Antibody Fv designs against a Bacteroidota peptidylprolyl isomerase

The target was a peptidylprolyl isomerase from Bacteroidota: MKKFLTLMVFMLAIGFSSQDALAQQRPEDTAKMKVAEITETLNLNGEQQRALFRVFVKKEAAYDKQVAGKDLNNASVLAAKKEIDATFEKELKATLTAEQYQKYKATIEK

The starting Fv, numbered sequentially along each chain, was: VH: EVQLVESGGGLIQPGGSLRLSCAASGLTISDYDMSWVRQAPGKGLEWVSVLYNDGKTKYAGSVKGRFTISRDNSKNTLYLQMNSLRAEDTAVYYCARDSGFFGMDVWGQGTTVTVSS VL: DIQMTQSPSSLSASVGDRVTITCRASQSIKLFLNWYQQKPGKAPKLLIYAASNLQSGVPSRFSGSGSGTDFTLTISSLQPEDFATYYCQQNGPGYPYTFGPGTKVDIK

Backbone model:
Amino acid sequence: MKKFLTLMVFMLAIGFSSQDALAQQRPEDTAKMKVAEITETLNLNGEQQRALFRVFVKKEAAYDKQVAGKDLNNASVLAAKKEIDATFEKELKATLTAEQYQKYKATIEK
Amino acid sequence: EVQLVESGGGLIQPGGSLRLSCAASGLTISDYDMSWVRQAPGKGLEWVSVLYNDGKTKYAGSVKGRFTISRDNSKNTLYLQMNSLRAEDTAVYYCARDSGFFGMDVWGQGTTVTVSS
Amino acid sequence: DIQMTQSPSSLSASVGDRVTITCRASQSIKLFLNWYQQKPGKAPKLLIYAASNLQSGVPSRFSGSGSGTDFTLTISSLQPEDFATYYCQQNGPGYPYTFGPGTKVDIK
């Protein structure tokens, strides 16, 4: 128990450093990095990059407003998250080819 | 028409202070990230500072602690307060809309700052 | 800080020539590389963002390529209005944003 708690405290300390770095990240900054990651993995073209950037900005902004830091046991918060995720999934499918989408689910989302 | 117009440049002695202004028209500056970029005579471009749309700021190491970026939304104007000026701060100063993934897509024409004895 | 280099520092070319300018980052900047054109006494003008995306209103003779550390700006057929200095700029994962030293394209 104490060794697991010590590991949890250490992981929280790493998480705090990551949170400080992520606290400087806005929806646009997060979306930019996601597009770069996905471009590397899926070989996105310029049109897909521009479209996917807008898709991620929309998702991240909606998450920040309606989900981040809120109780997921709250029914209205959970419903908002489900709607944001469904919209993102639909827009992602519309931007990617079928092969790219399957690879995205297998490698990026697992 | 989208336009950025810098002003407030001039000749100042080392250690002096100067405030640059960037008046915007055709865009609301609080909706965007806004940057200052400078160019020393005969030299390349150097990013100086950004003011995010959410009010957060970042500075190049060479100016941090001496320069302050700010805005007045009622005047639709970006500012650069420059303190403890040095000869190496001599440059043309541009303000630019920083559109992130889409690059710096709108630039002013610049204002000249000369720091000399 | 991420250092940006450009090659060549200057070149002379004739109207109609194919011009290639390279930009190298000191570490990976993924696709976060922009290209700007600057004429004497004027502000920079954005040409290319995110390595290969052509800015609206920029002629199709301009193109960009590369990712990671090595990037290229190409002008397929140089026009009289293209004589200028060209800067690459990284806006990658961290600050500061940095510019290359520029490549001057002169009339031969």

All structures here were computed, and every verdict rests on a predicted interface score rather than a measured affinity.

1. The first round made light G92->S in CDR-L3, where the glycine grazed target K32. The variant was level with the start by the score, so the start remained the running best. Serine found no stable partner and the pose shifted. Light N91 lost its backbone hydrogen bond to target K32 while heavy D54 gained a salt bridge to target R26, changes that may have offset each other.

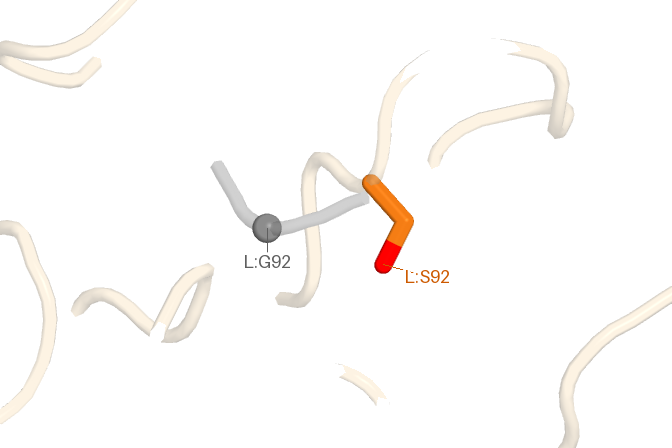
Light G92->S, with no target residue near enough to draw; close-ups show old side chains in gray, new ones in orange and target residues in blue. Dashes in these pictures mark polar contacts in a single prediction; some don't hold up in repeat predictions, and the text doesn't count them.

2. Heavy F101->H / light N53->T / light N91->D altered three contact residues. F101, in CDR-H3, lay against target V35, Q49 and F53; N53, in CDR-L2, hydrogen-bonded to target Q49 and R50; and N91 made the backbone bond to target K32. By the score the result was far inferior, and it could not be placed reliably on the target. A polar histidine may have suited the V35 and F53 patch poorly, but the edits were not separated.

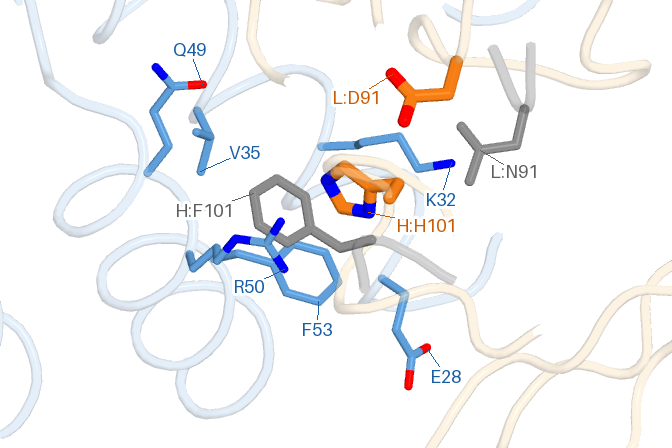
Heavy F101->H and light N91->D, with target E28, K32, V35, Q49, R50 and F53.

3. Light N53->S, on its own, shortened the side chain that bonded to target Q49 and R50. It proved superior by the score and became the running best. Serine kept only the Q49 bond. In a shifted pose, heavy N53 bonded to target E28, heavy F102 reached target Q49, and heavy F101 exchanged target F53 for A36. The smaller residue probably let the Fv settle more favorably against the helices.

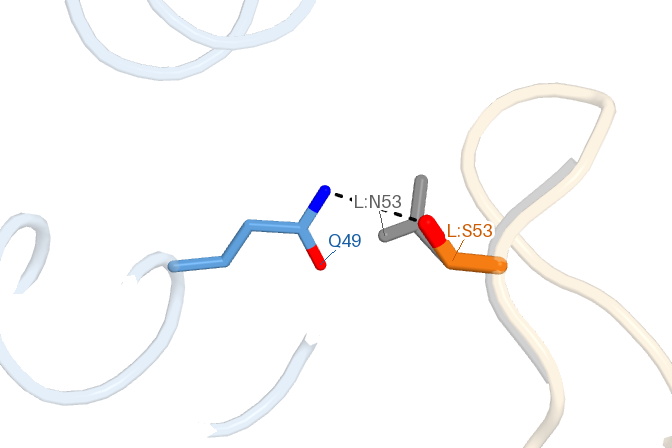
Light N53->S beside target Q49, with the old binder overlaid on the new pose.

4. This round combined heavy K56->Q / light K30->M / light F32->I. Neither lysine had a lasting contact in the running best, whereas F32, in CDR-L1, rested on target K32, M33 and A36. The combination was inferior by the score. M30 covered target M33, A36 and E40, I32 retained K32 and A36, and Q56 brushed target R26. Hydrogen bonds from heavy N53 to target E28 and light Y49 to target Q49 disappeared, perhaps outweighing the new contacts.

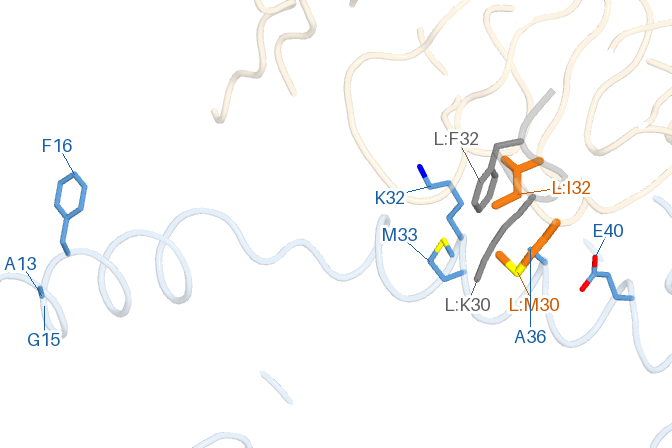
Light F32->I and K30->M, with target residues including K32, M33, A36 and E40.

5. Heavy D33->S / heavy F102->S / light F32->L removed a CDR-H1 salt bridge to target R26 and two aromatic rings. F102 had covered target Q49, R50 and F53, and F32 had covered target K32, M33 and A36. Superior by the score, this design took over as the running best. S33 had no steady partner, S102 kept R50 and L32 kept K32. The pose moved, so that heavy D54 paired with target R26, heavy Y52 met target E28 and heavy F101 regained target F53. Less bulk may have allowed better seating, though no single edit could be credited.

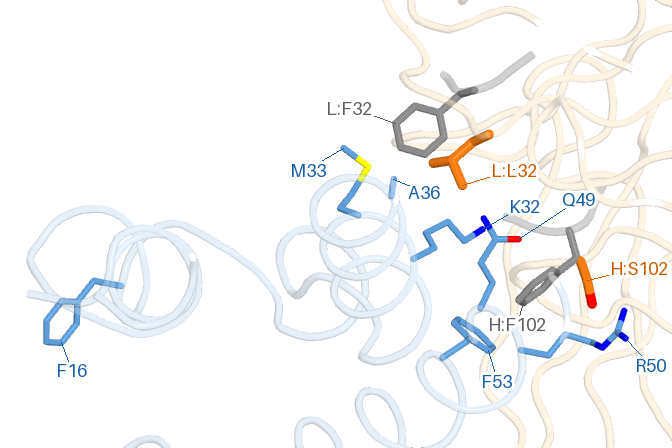
Light F32->L and heavy F102->S, with target residues including K32, M33, A36, Q49, R50 and F53.

6. Heavy S99->R replaced a CDR-H3 serine that only skimmed target F53. The score rated it far inferior, and no dependable binding pose emerged. A long, positive side chain may have crowded the loop or been repelled by the target's nearby basic residues. A position with little contact was evidently not free to change.

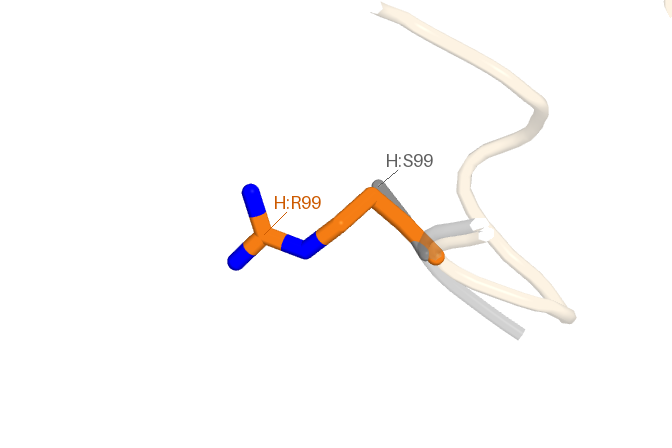
Heavy S99->R overlaid on the earlier design's pose, with no target residue near enough to draw.

7. Next came heavy S102->R / light N91->D / light Y95->G. S102 sat against target R50, N91 made its backbone bond to target K32, and Y95, in CDR-L3, both touched and hydrogen-bonded to target D29. This variant was far inferior by the score, with an uncertain placement. Arginine facing R50 was a plausible liability. N91->D had now appeared in two large setbacks, but never alone.

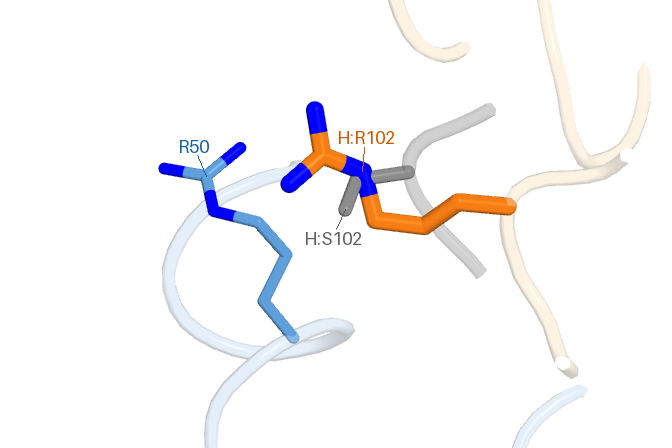
Heavy S102->R, with target R50.

8. Heavy S99->R / light L32->F / light S53->R changed the residues beside target F53, K32 and Q49, respectively. By the score it was far inferior to the running best, and the pose was unresolved. Since S99->R had done comparable damage alone, the round said little about the two light-chain edits.

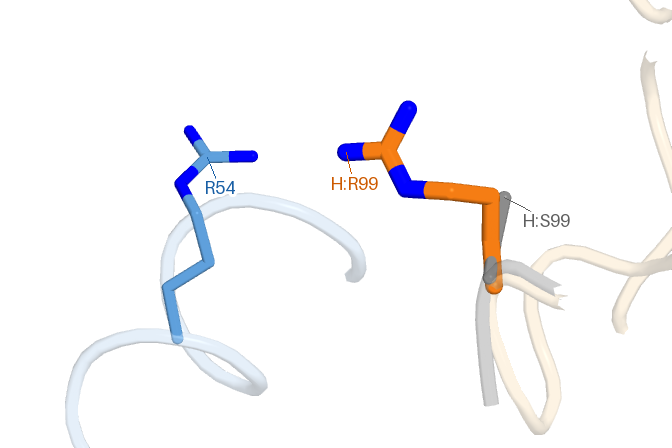
Heavy S99->R overlaid on the earlier design's pose, with target R54.

9. Light Y49->S edited a framework tyrosine that lay against target G46 and R50 and hydrogen-bonded to the G46 backbone. The single edit gave a far inferior score. Serine held no contact, and heavy S102 also lost target R50. Glycine leaves a helix backbone exposed, and tyrosine apparently supplied both a ring to cover that spot and a hydroxyl with the reach to bond there.

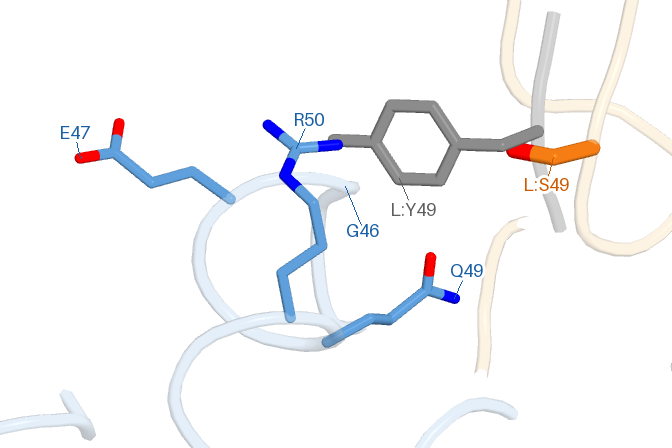
Light Y49->S, with target G46, E47, Q49 and R50.

10. In heavy Y52->F / light S53->T / light Y95->R, the CDR-H2 tyrosine had touched target R26 and E28, S53 had bonded to target Q49, and Y95 had engaged target D29. The outcome was far inferior by the score. F52 kept only R26, T53 preserved the Q49 bond, and R95 formed no lasting contact despite its complementary charge. Light Y49 also stopped resting on target G46 and R50, which may have mattered more than any local change.

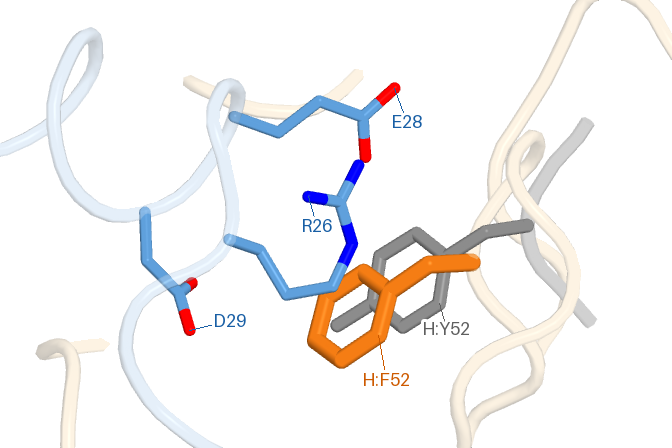
Heavy Y52->F, with target R26, E28 and D29.

11. Heavy K56->E / heavy K58->V / light L32->Q replaced two CDR-H2 lysines at the fringe of target R26 and the leucine against target K32. The design scored as far inferior. E56 did form a salt bridge to R26, and Q32 stayed on K32, while V58 had no stable partner. Light S67 lost a hydrogen bond to target E40, and light Y95 left target D29. These losses did not clearly explain so large a fall, but an extra ion pair was not enough to prevent it.

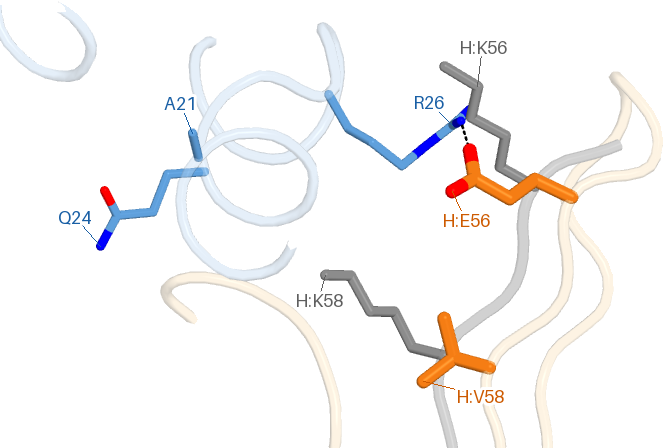
Heavy K56->E and K58->V, with target A21, Q24 and R26.

12. Heavy Y52->R / heavy F101->Y / heavy G103->A involved the tyrosine on target R26 and E28, the phenylalanine on target K32, V35, Q49 and F53, and a CDR-H3 glycine with no regular contact. Far inferior by the score, the variant had no trustworthy pose. Arginine may have repelled R26, or alanine may have constrained the loop.

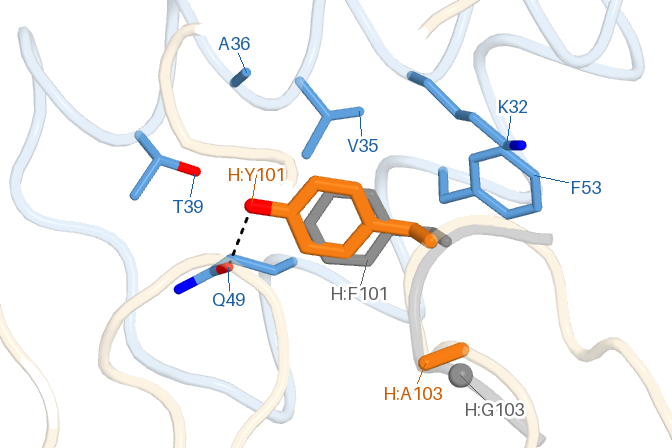
Heavy F101->Y and G103->A, with target K32, V35, A36, T39, Q49 and F53.

13. Heavy F101->Y was then tested alone, adding a hydroxyl to the ring against target K32, V35, Q49 and F53. It was comparable by the score, and the running best kept phenylalanine. Tyrosine preserved all four contacts and added a hydrogen bond to Q49, which perhaps only repaid the cost of taking the hydroxyl out of water. This pointed to the other edits, or their combination with it, as the trouble in round 12.

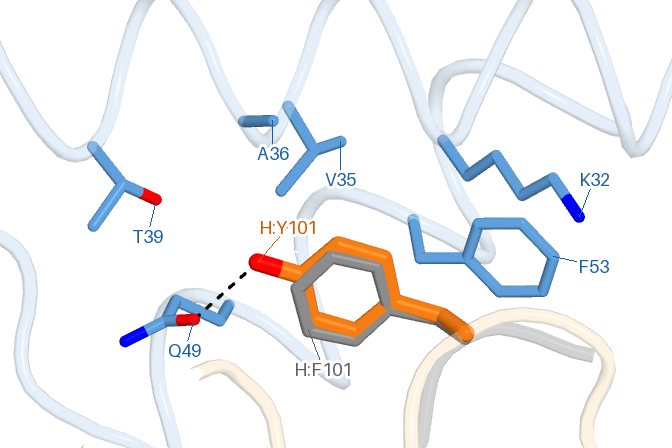
Heavy F101->Y, with target K32, V35, A36, T39, Q49 and F53.

14. Light K30->L / light L31->Y / light Y49->Q altered two CDR-L1 residues and the framework tyrosine. K30 touched target M33 and A36, L31 touched target A36 and T39, and Y49 covered target G46 and R50. The score marked the variant as far inferior, and its position remained in doubt. Loss of the Y49 ring was a likely cause, given round 9, and a larger residue at 31 may have added crowding.

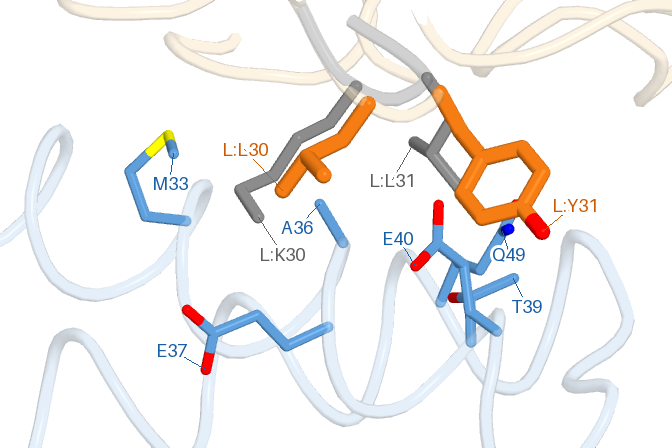
Light L31->Y and K30->L overlaid on the earlier design's pose, with target M33, A36, E37, T39, E40 and Q49.

15. Heavy D54->K / light L32->V / light S53->N reversed the CDR-H2 charge paired with target R26, trimmed the residue on target K32, and restored the original asparagine at target Q49. These edits left the design far inferior by the score. K54 had no steady partner, V32 touched target K32 and M33, and N53 still bonded to Q49. The pose shifted, and although heavy S33 bonded to R26, light Y49 lost its bond to target G46. Both the charge reversal and the undoing of round 3 probably contributed.

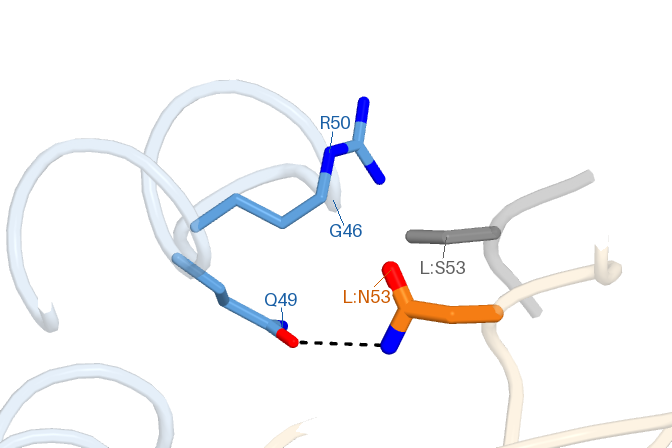
Light S53->N, with target G46, Q49 and R50.

16. Heavy F101->L / light L31->W / light P93->M exchanged three nonpolar residues. F101 lay among target K32, V35, Q49 and F53, L31 against target A36 and T39, and P93, in CDR-L3, against target M33. The result was far inferior by the score and yielded no convincing pose. Since all three stayed hydrophobic, shape was the likelier problem, whether from the lost ring, the bulky tryptophan or a loop no longer stiffened by proline.

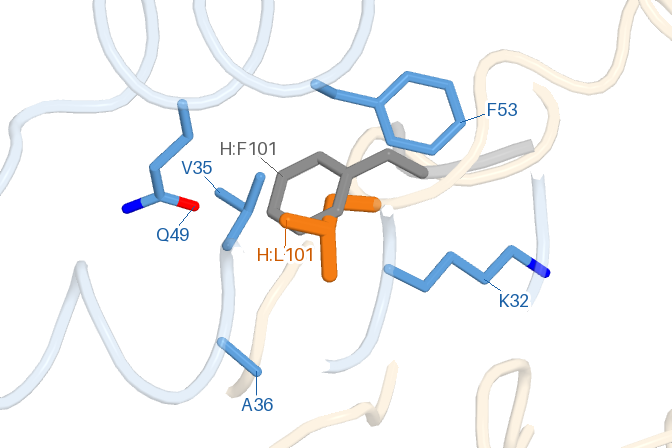
Heavy F101->L, with target K32, V35, A36, Q49 and F53.

17. The round combined heavy N53->Q / heavy G100->Q / light Y95->R. N53 had grazed target E28, G100 in CDR-H3 had made a backbone hydrogen bond to target K32, and Y95 had engaged target D29. By the score the variant was superior, and it became the running best. Q100 lay against target E28 and F53, while Q53 and R95 had no persistent contacts. Light G94 picked up D29 through a backbone hydrogen bond, though light S67 and Y97 lost bonds to target E40 and K32. Q100 plausibly helped by filling space that glycine left empty, but it was not tested alone. The gain also showed that Y95->R could be tolerated, despite round 10.

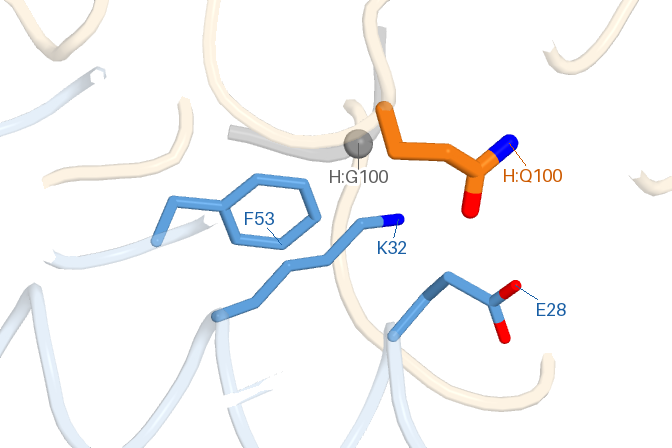
Heavy G100->Q, with target E28, K32 and F53.

18. Heavy D54->S / heavy F101->Y / light K30->D changed the salt-bridge partner of target R26, the ring on target K32, V35, Q49 and F53, and the lysine on target M33. The design was far inferior by the score and could not be positioned with confidence. F101->Y had been neutral in an earlier background, so suspicion fell on the lost salt bridge or on the new acid near a helix rich in acidic residues.

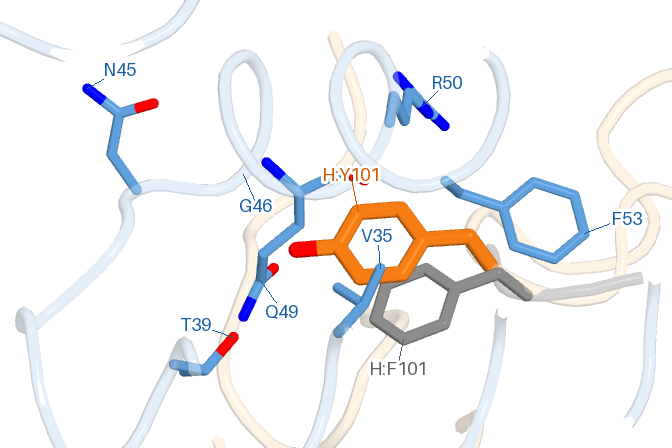
Heavy F101->Y overlaid on the earlier design's pose, with target residues including V35, T39, Q49, R50 and F53.

The best design overall came from round 17. It carried heavy D33->S / N53->Q / G100->Q / F102->S and light F32->L / N53->S / Y95->R, was far superior to the start by the score, and had a confidently predicted interface. Its sequence was: VH: EVQLVESGGGLIQPGGSLRLSCAASGLTISDYSMSWVRQAPGKGLEWVSVLYQDGKTKYAGSVKGRFTISRDNSKNTLYLQMNSLRAEDTAVYYCARDSQFSGMDVWGQGTTVTVSS VL: DIQMTQSPSSLSASVGDRVTITCRASQSIKLLLNWYQQKPGKAPKLLIYAASSLQSGVPSRFSGSGSGTDFTLTISSLQPEDFATYYCQQNGPGRPYTFGPGTKVDIK

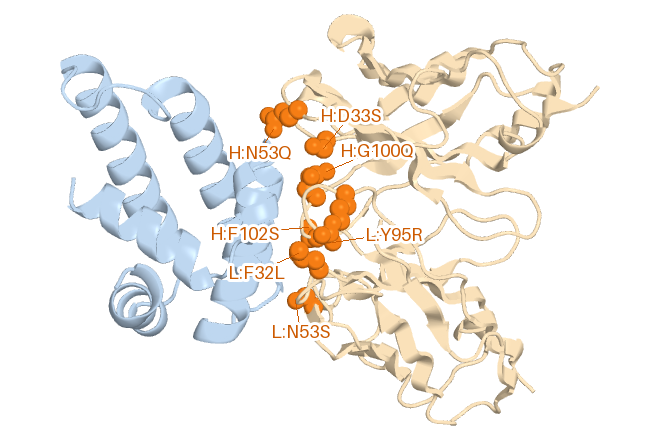
The whole final complex, with the target in pale blue, the binder in pale orange and side chains that differ from the start as orange spheres.

The predictions favored an aromatic ring at heavy 101, either phenylalanine or tyrosine, against target K32, V35, Q49 and F53. They also favored tyrosine at light 49, over target G46 and R50, and a small serine at light 53, bonding to target Q49. These preferences had the support of single edits.

Evidence for the rest came from combined edits. Target R26 was best served by an acid at heavy 54 with tyrosine at heavy 52. Glutamine at heavy 100 spanned target E28 and F53, and serine at heavy 102 bonded to target R50, as did light Q55. Leucines at light 31 and 32 and proline at light 93 fitted the helical face from target D29 to T39, with backbone hydrogen bonds from light N91 and G94 to target K32 and D29.

The clearest things to avoid were arginine at heavy 99 and loss of the light Y49 ring. Less certainly, the predictions disfavored removing the heavy 54 acid, positive charges facing target R26 or R50, large rings at light 31, and aspartate at light 91. An added hydrogen bond or salt bridge did not guarantee a better predicted interface, and the overall seating of the Fv appeared to matter more.